How does a small protein hold on to a surface where positively charged arginines lie among greasy side chains? Arginine offers a charged tip to pair with and a long hydrocarbon stem to lean against, so a binder has to balance polar and nonpolar chemistry. The target here is a bacterial transcriptional regulator of the Rrf2 family.

Target sequence: MNTSSRFTVGIHILTLLAYGGGEAMTSEYMAGSVNTNPVVIRRLLSLLRAARLVTSQGGPGGGWQLARPARGITLRDVYLATEGNTLFPMHPNAPNPRCPVGSTIQSALSGHFDDARHALEQQLGQTTIADLVQEVKTQPR

The starting binder, a 76-residue minibinder: SARLRARARKHFEDYKDLRRMIKDPEMLELLGPGLSSSLSAEEIFATMVQWAREDGYDEEFIELFREEFEAWKRAR

Structure prediction before any mutation:
Amino acid sequence: MNTSSRFTVGIHILTLLAYGGGEAMTSEYMAGSVNTNPVVIRRLLSLLRAARLVTSQGGPGGGWQLARPARGITLRDVYLATEGNTLFPMHPNAPNPRCPVGSTIQSALSGHFDDARHALEQQLGQTTIADLVQEVKTQPR
Amino acid sequence: SARLRARARKHFEDYKDLRRMIKDPEMLELLGPGLSSSLSAEEIFATMVQWAREDGYDEEFIELFREEFEAWKRAR
């Protein structure tokens, strides 16, 4: 069960990178915007890079930037990068195979849990980082 | 250079922050899978070296960061 704000912070990072028009941005700047420890930002950038959502460049003028256009990054992409795929983990001990319920319950639940996960991912797949940037730019102050 | 050395000192301050954060269950949850409260000082250092390389820092920076770590260990 994911109870952390990794997903939200990941979205904030990508929205900052997109809002800045594609210019490279430092982890220190992003930590200031999110209002969190730079270590959290660096950890999330590592996860986002592993998912091919951001890249970095060293040297003067270096920093982090989107690896692909903001219109091509969905909230589903960020969710998978920051929270992984296990929504409802099964009990680690295999149920009793000699019990009619024990022998079938995990298989029966897996389809229902897959349906729930797909519905969540489908909803998240409908919003892009570009959509969020537009929403930010059009919000009343 | 003095600027690179200052950055290495900041990276070492972040190292100390990471050490504290992995001992706090709420902060560890925020950092996500792949980090553990049982990581040793050396394993945390290795993680921070990896992050520095991902950020594009070269071996000169890594050596300055290592100097901070080793000096800190001796002072303990």

All structures and binding effects here are computed rather than measured, and they may be mistaken. Every swap is in the binder, and each mutant is built on, and compared with, the best design so far.

## Mutant 1: R53K

In which direction, if any, does R53K change predicted binding? There is no directional change. Neither arginine nor lysine at this helix 3 position keeps steady contact with the target, and both are positive, which probably explains the indifference. The starting design stays.

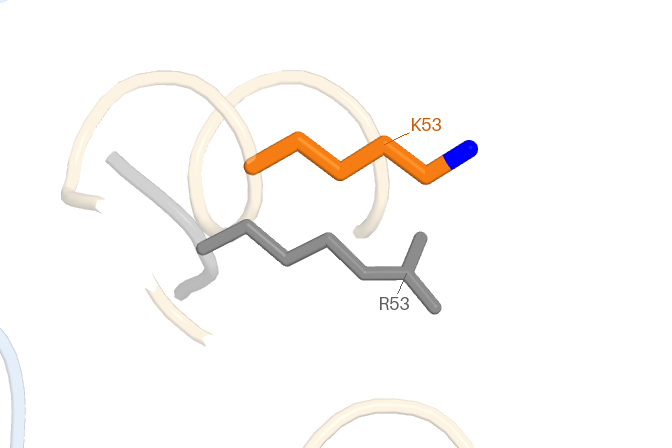
R53K, with the old side chain in gray and the new one in orange; target residues are blue in close-ups, but none is near enough to draw here. Each close-up shows one of several predicted models, with close polar atoms joined by dashes; the discussion ignores those that don't recur across predictions.

## Mutant 2: E29Q

Is any binding penalty predicted for E29Q? None, and no bonus either. In helix 2, E29 hydrogen-bonds to target R6 through its backbone. Glutamine keeps that bond and adds one to the backbone of target T3. The negative charge seems dispensable, and the swap is not kept.

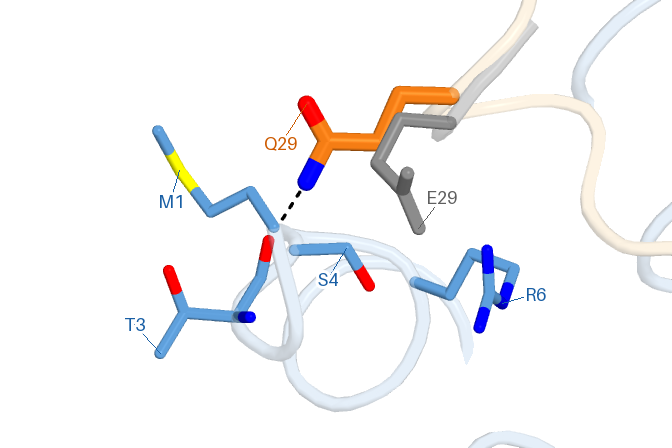
E29Q with target M1, T3, S4 and R6.

## Mutant 3: G32I

In the model, does G32I tighten or loosen the complex? It loosens it. G32, in the loop after helix 2, just grazes target R6 and R43. Isoleucine finds no steady contact, the binder shifts, and its L18 and W51 lose their hold on target V39. The loop may need glycine's small size or backbone freedom, so glycine stays.

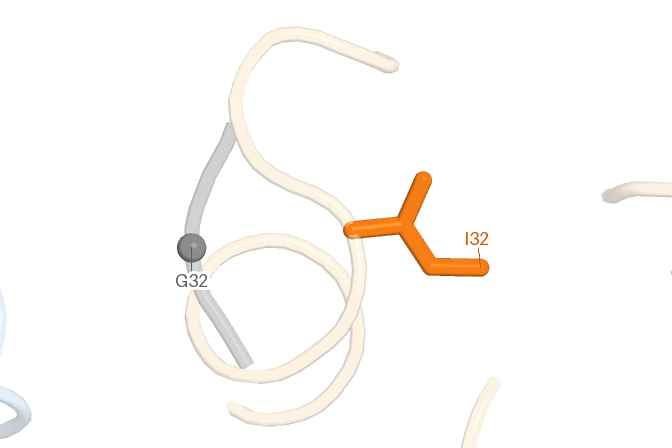
G32I, with the old binder laid onto the new pose and no target residue near enough to draw.

## Mutant 4: G32Q and D55R

Which way does predicted binding move with G32Q and D55R? Sharply downward, and the model can no longer place the binder with confidence. The pair removes the loop glycine and, in helix 3, an aspartate that hydrogen-bonds to target W64. It also brings positive charge toward an arginine-rich surface. Either swap could be responsible, and both are dropped.

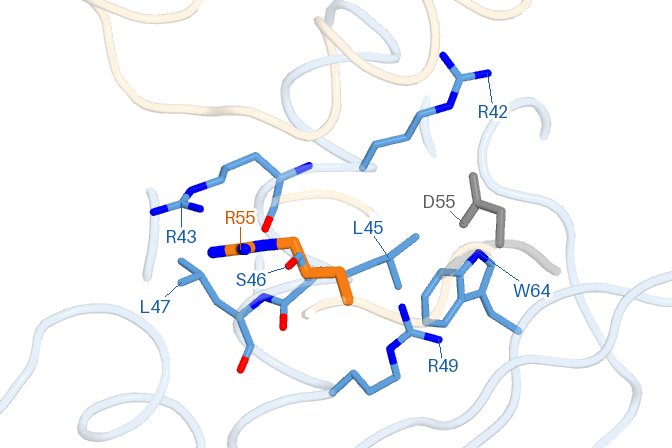
D55R, laid onto the earlier design's pose, with target residues including R42, R43, R49 and W64.

## Mutant 5: M27L and L35F

Do M27L and L35F give the target a stronger predicted partner? No, an equivalent one. M27 in helix 2 only brushes target V40, and leucine makes no steady contact. In the loop, F35 rests against target R43 as L35 does, so either nonpolar side chain seems to serve. The starting design remains in place.

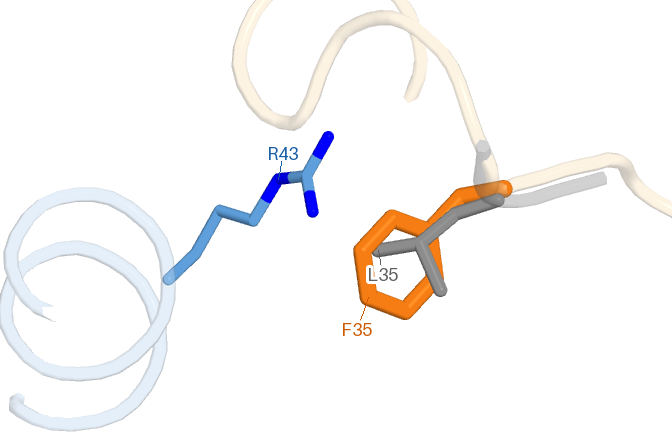
L35F with target R43.

## Mutant 6: E54L

Would E54L be a step backward in the model? No, a large step forward. E54 in helix 3 lies against target R49 and forms a salt bridge with it. Leucine gives up the bridge but still leans on R49, keeps the backbone hydrogen bond to target S56, and now packs against target W64. Covering the tryptophan may be worth more here than pairing charges. This becomes the best design so far.

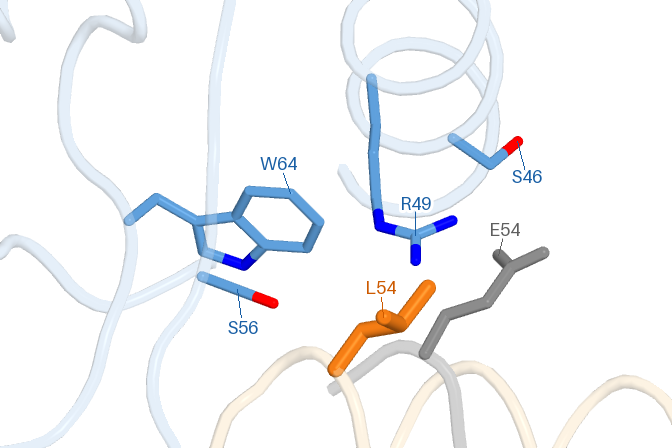
E54L with target S46, R49, S56 and W64.

## Mutant 7: L35F and W51F

How does predicted binding change with L35F and W51F? It improves, and both swaps are carried forward. F35 keeps the loop against target R43. In helix 3, F51 still lies on target R42 and R43 but gives up the tryptophan's contact with target V39, which binder M48 now touches. The smaller ring may let its neighbors settle closer, although neither swap is tested alone.

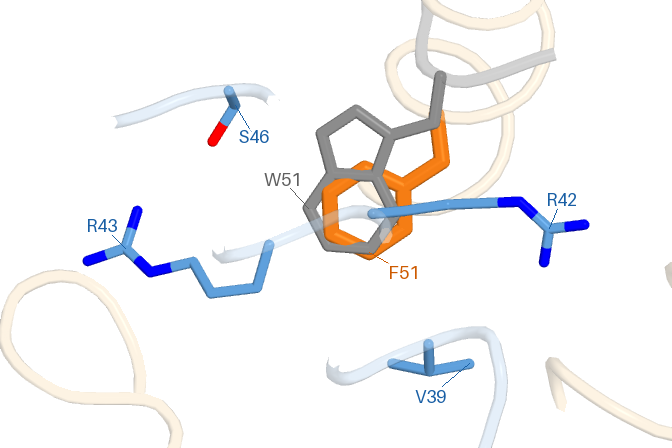
W51F with target V39, R42, R43 and S46.

## Mutant 8: R7F and L54N

Do R7F and L54N carry a predicted penalty? Yes, they do. R7 in helix 1 forms a salt bridge with target E28, whereas phenylalanine makes no steady contact. N54 hydrogen-bonds to target R49 and still touches target W64, but loses leucine's packing on target R42, L45 and S46. Either loss could matter, and neither swap is kept.

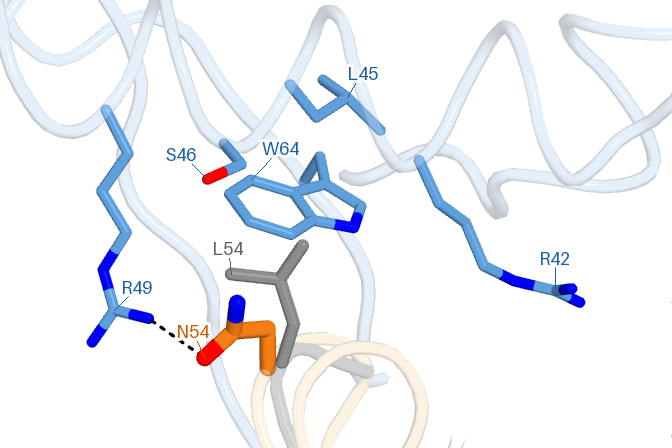
L54N with target R42, L45, S46, R49 and W64.

## Mutant 9: D55V

Does D55V tighten or loosen the modelled complex? It loosens it. D55 now hydrogen-bonds to target S27 and W64, forms a salt bridge with target R42, and makes a backbone bond to target G61. Valine merely rests against R42. This spot appears to need a side chain that accepts hydrogen bonds and balances the arginine, so the swap is discarded.

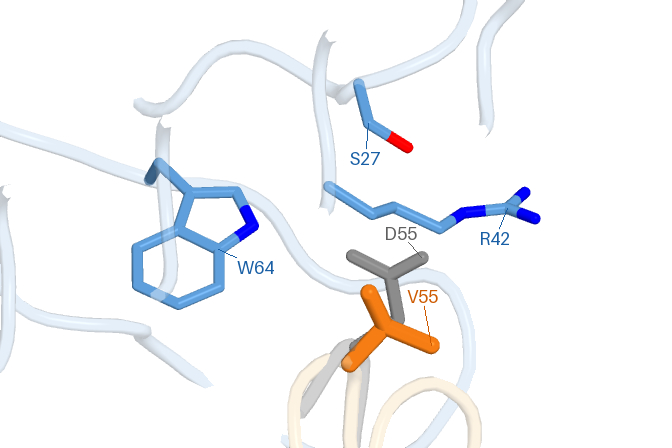
D55V with target S27, R42 and W64.

## Mutant 10: L18G

Where does predicted binding go with L18G? Steeply downward, with no reliable placement of the binder. L18 in helix 1 packs against target V39. Glycine removes that nonpolar contact and tends to destabilize helices, so both interface and fold may suffer. Leucine stays.

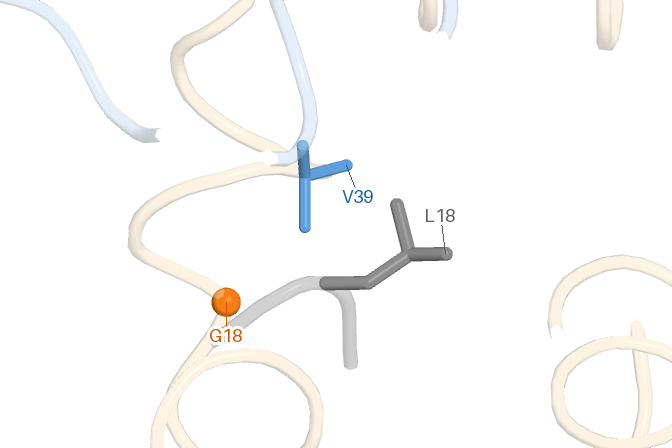
L18G, laid onto the earlier design's pose, with target V39.

## Mutant 11: L18M and F51L

Is the binder with L18M and F51L expected to be a stronger partner? No, a much weaker one. M18 hardly reaches target V39, and L51 keeps target R42 but lets go of target R43. Both swaps are nonpolar, so shape probably matters as well as greasiness, though their effects cannot be separated. Both are dropped.

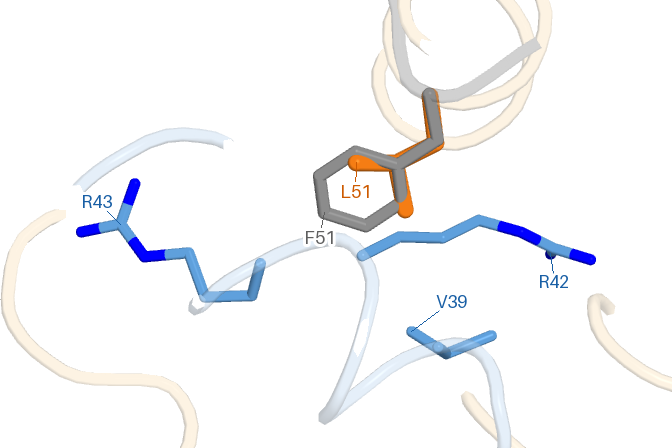
F51L with target V39, R42 and R43.

## Mutant 12: D55E

Would D55E set predicted binding back? No, it is a step forward. Glutamate keeps the aspartate's bonds to target S27, W64 and G61 and its salt bridge with target R42. It also packs against R42 and W64, so the extra methylene seems to add contact while preserving the polar network. This is now the best design so far.

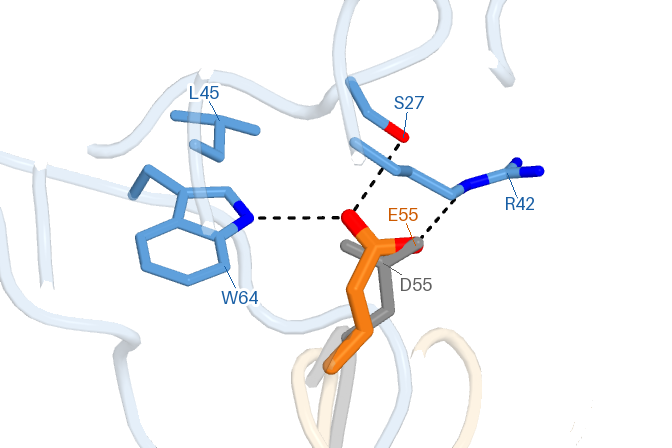
D55E with target S27, R42, L45 and W64.

## Mutant 13: R7A and L54E

What direction does predicted binding take with R7A and L54E? Neither up nor down. Alanine loses the salt bridge to target E28, but also removes a positive charge near target R42. E54 gives up target L45 and W64 and gains a hydrogen bond to target S46. The contacts do not fully explain this tie, given the earlier gain from E54L; leucine's advantage may depend on its neighbors. Neither swap is kept.

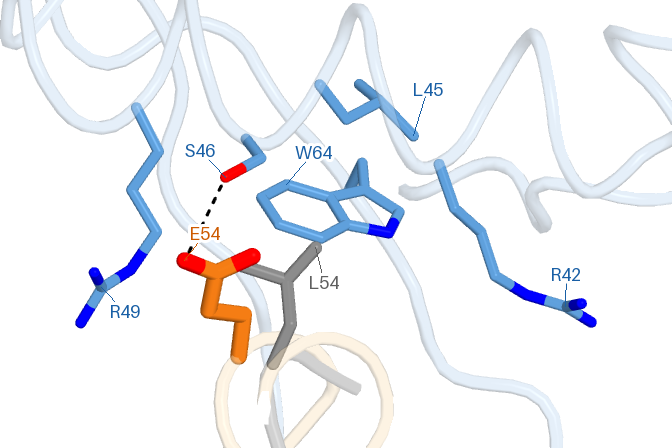
L54E with target R42, L45, S46, R49 and W64.

## Mutant 14: E29N

Does the model find a penalty for E29N? None, nor any bonus. Asparagine keeps the backbone hydrogen bond to target R6, as glutamine did. A bond made by the main chain presumably asks little of the side chain. E29 stays.

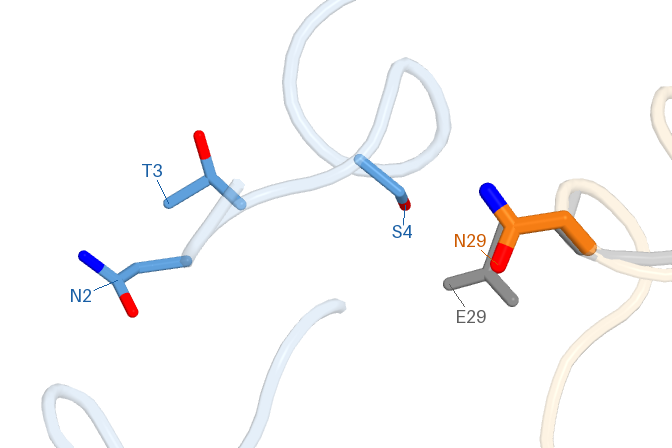
E29N with target N2, T3 and S4.

## Mutant 15: G32V

Is the computed complex tighter or looser with G32V? Much looser. Where glycine skims target R6 and R43, valine makes a backbone hydrogen bond to R6. However, binder L30 loses its packing on R6, and binder E55 its backbone bond to target G61. Every replacement tried here fits the idea that this loop needs glycine, which is retained.

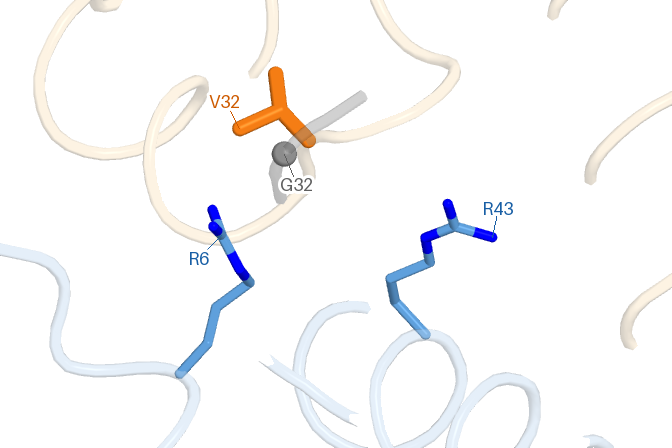
G32V with target R6 and R43.

## Mutant 16: L30T and M48Q

Which way do L30T and M48Q move predicted binding? Far downward. L30 in helix 2 covers target S5, R6 and V40, while threonine reaches only V40. M48 in helix 3 packs on target V39, while glutamine just grazes target R42. The binder shifts, plausibly because nonpolar supports have turned polar, though the blame cannot be divided. Both swaps are discarded.

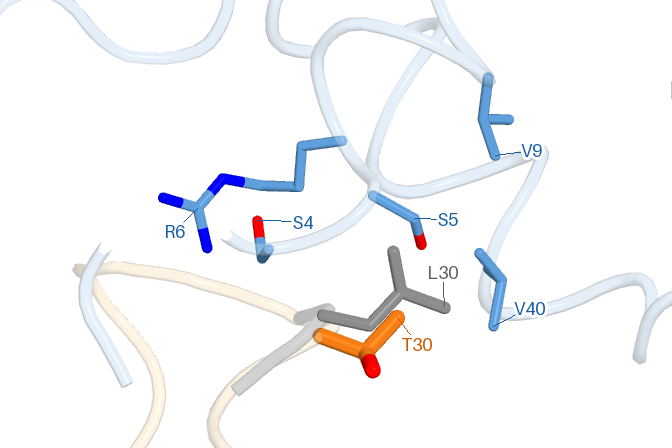
L30T with target S4, S5, R6, V9 and V40.

## Mutant 17: L18A and L54F

Do L18A and L54F make a stronger partner in the model? No, a weaker one. A18 scarcely touches target N37 and V39, where leucine sits against V39. F54 keeps target S46 and R49 but loses target L45 and W64, so a bigger side chain does not guarantee more contact. Either swap could account for the decline, and both leucines stay.

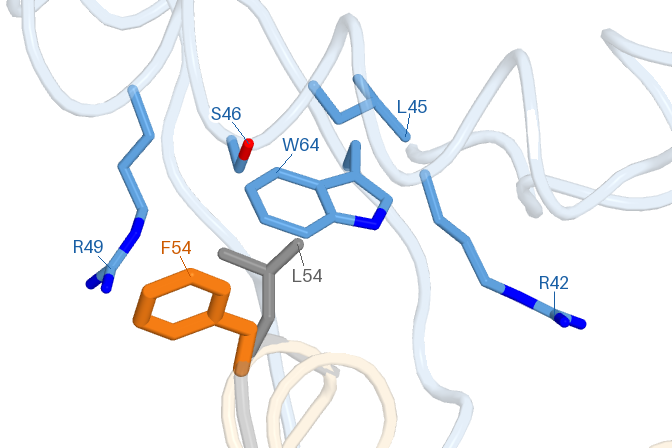
L54F with target R42, L45, S46, R49 and W64.

## Mutant 18: F51M and L54A

Would F51M and L54A be a predicted step backward? Yes, binding worsens greatly. F51 by now spans target V39, R42 and R43, whereas methionine holds only R42. A54 gives up leucine's broad packing and merely brushes target R49 and S56. Binder E55 also loses its bonds to target S27 and G61, suggesting that these neighbors help position it. The pair is dropped.

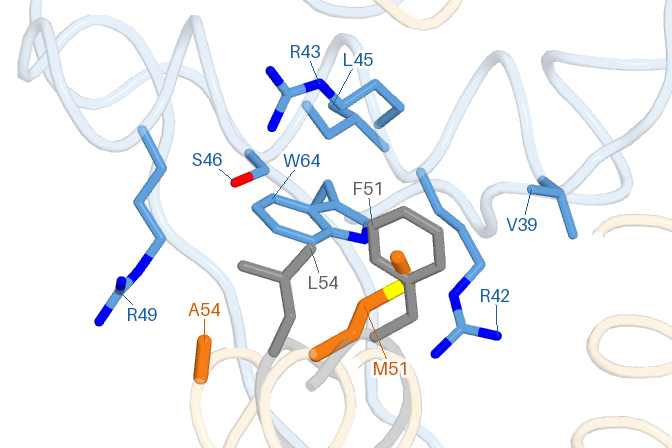
F51M and L54A with target residues including V39, R42, R43, R49 and W64.

## Mutant 19: A41D and L54E

How does predicted binding shift with A41D and L54E? It stays about level. Position 41 in helix 3 makes no steady target contact with either side chain. E54 again trades packing on target L45 and W64 for a hydrogen bond to target S46, which suggests that glutamate is workable in this background. Neither swap is kept.

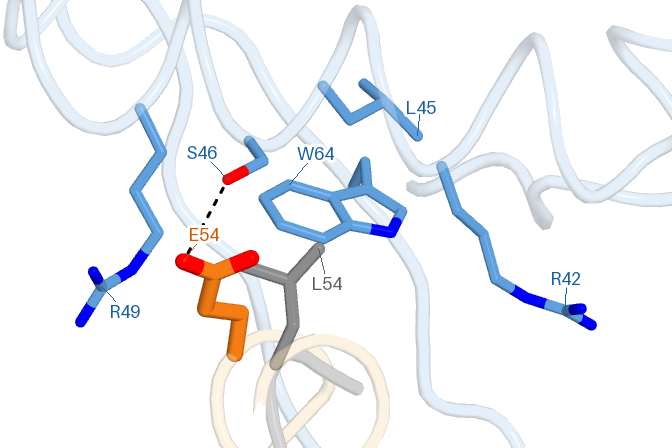
L54E with target R42, L45, S46, R49 and W64.

## What does this target want from a binder?

The best design overall is mutant 12, which carries L35F, W51F, E54L and D55E. It has a confidently modelled interface and is predicted to bind far better than the start.

Final sequence: SARLRARARKHFEDYKDLRRMIKDPEMLELLGPGFSSSLSAEEIFATMVQFARLEGYDEEFIELFREEFEAWKRAR

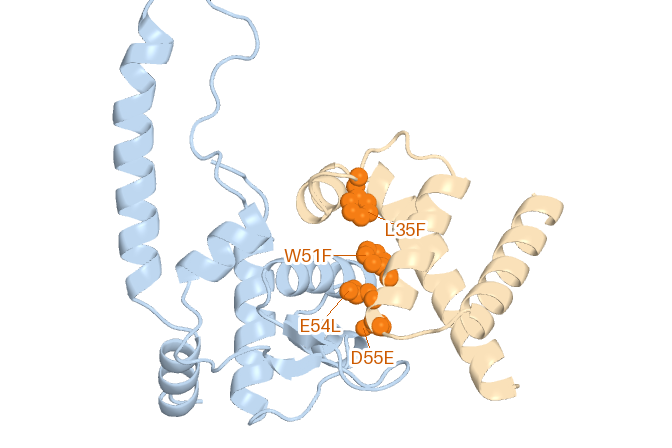
The whole final complex, with the target in pale blue, the binder in pale orange and the side chains that differ from the start as orange spheres.

The predictions favor nonpolar cover for target V39 and V40, supplied by binder L18, M21, L30 and M48, and an aromatic ring at binder position 51 against target R42 and R43. At binder position 55 they favor an acid, preferably glutamate, that pairs with target R42 and hydrogen-bonds to target S27 and W64. Beside it, binder L54 covers target L45, R49 and W64, although glutamate does about as well in later paired swaps.

Binder D14 and D17 add polar contacts to target R42 and N37 but are never varied. Binder positions 29 and 53 tolerate the similar side chains tried, and position 35 seems to accept leucine or phenylalanine.

The predictions argue against replacing binder G32, stripping the side chain from L18, or removing the acid at position 55. On the less certain evidence of paired swaps, they also disfavor losing the ring at position 51, putting alanine, asparagine or phenylalanine at position 54, and making L30 and M48 polar.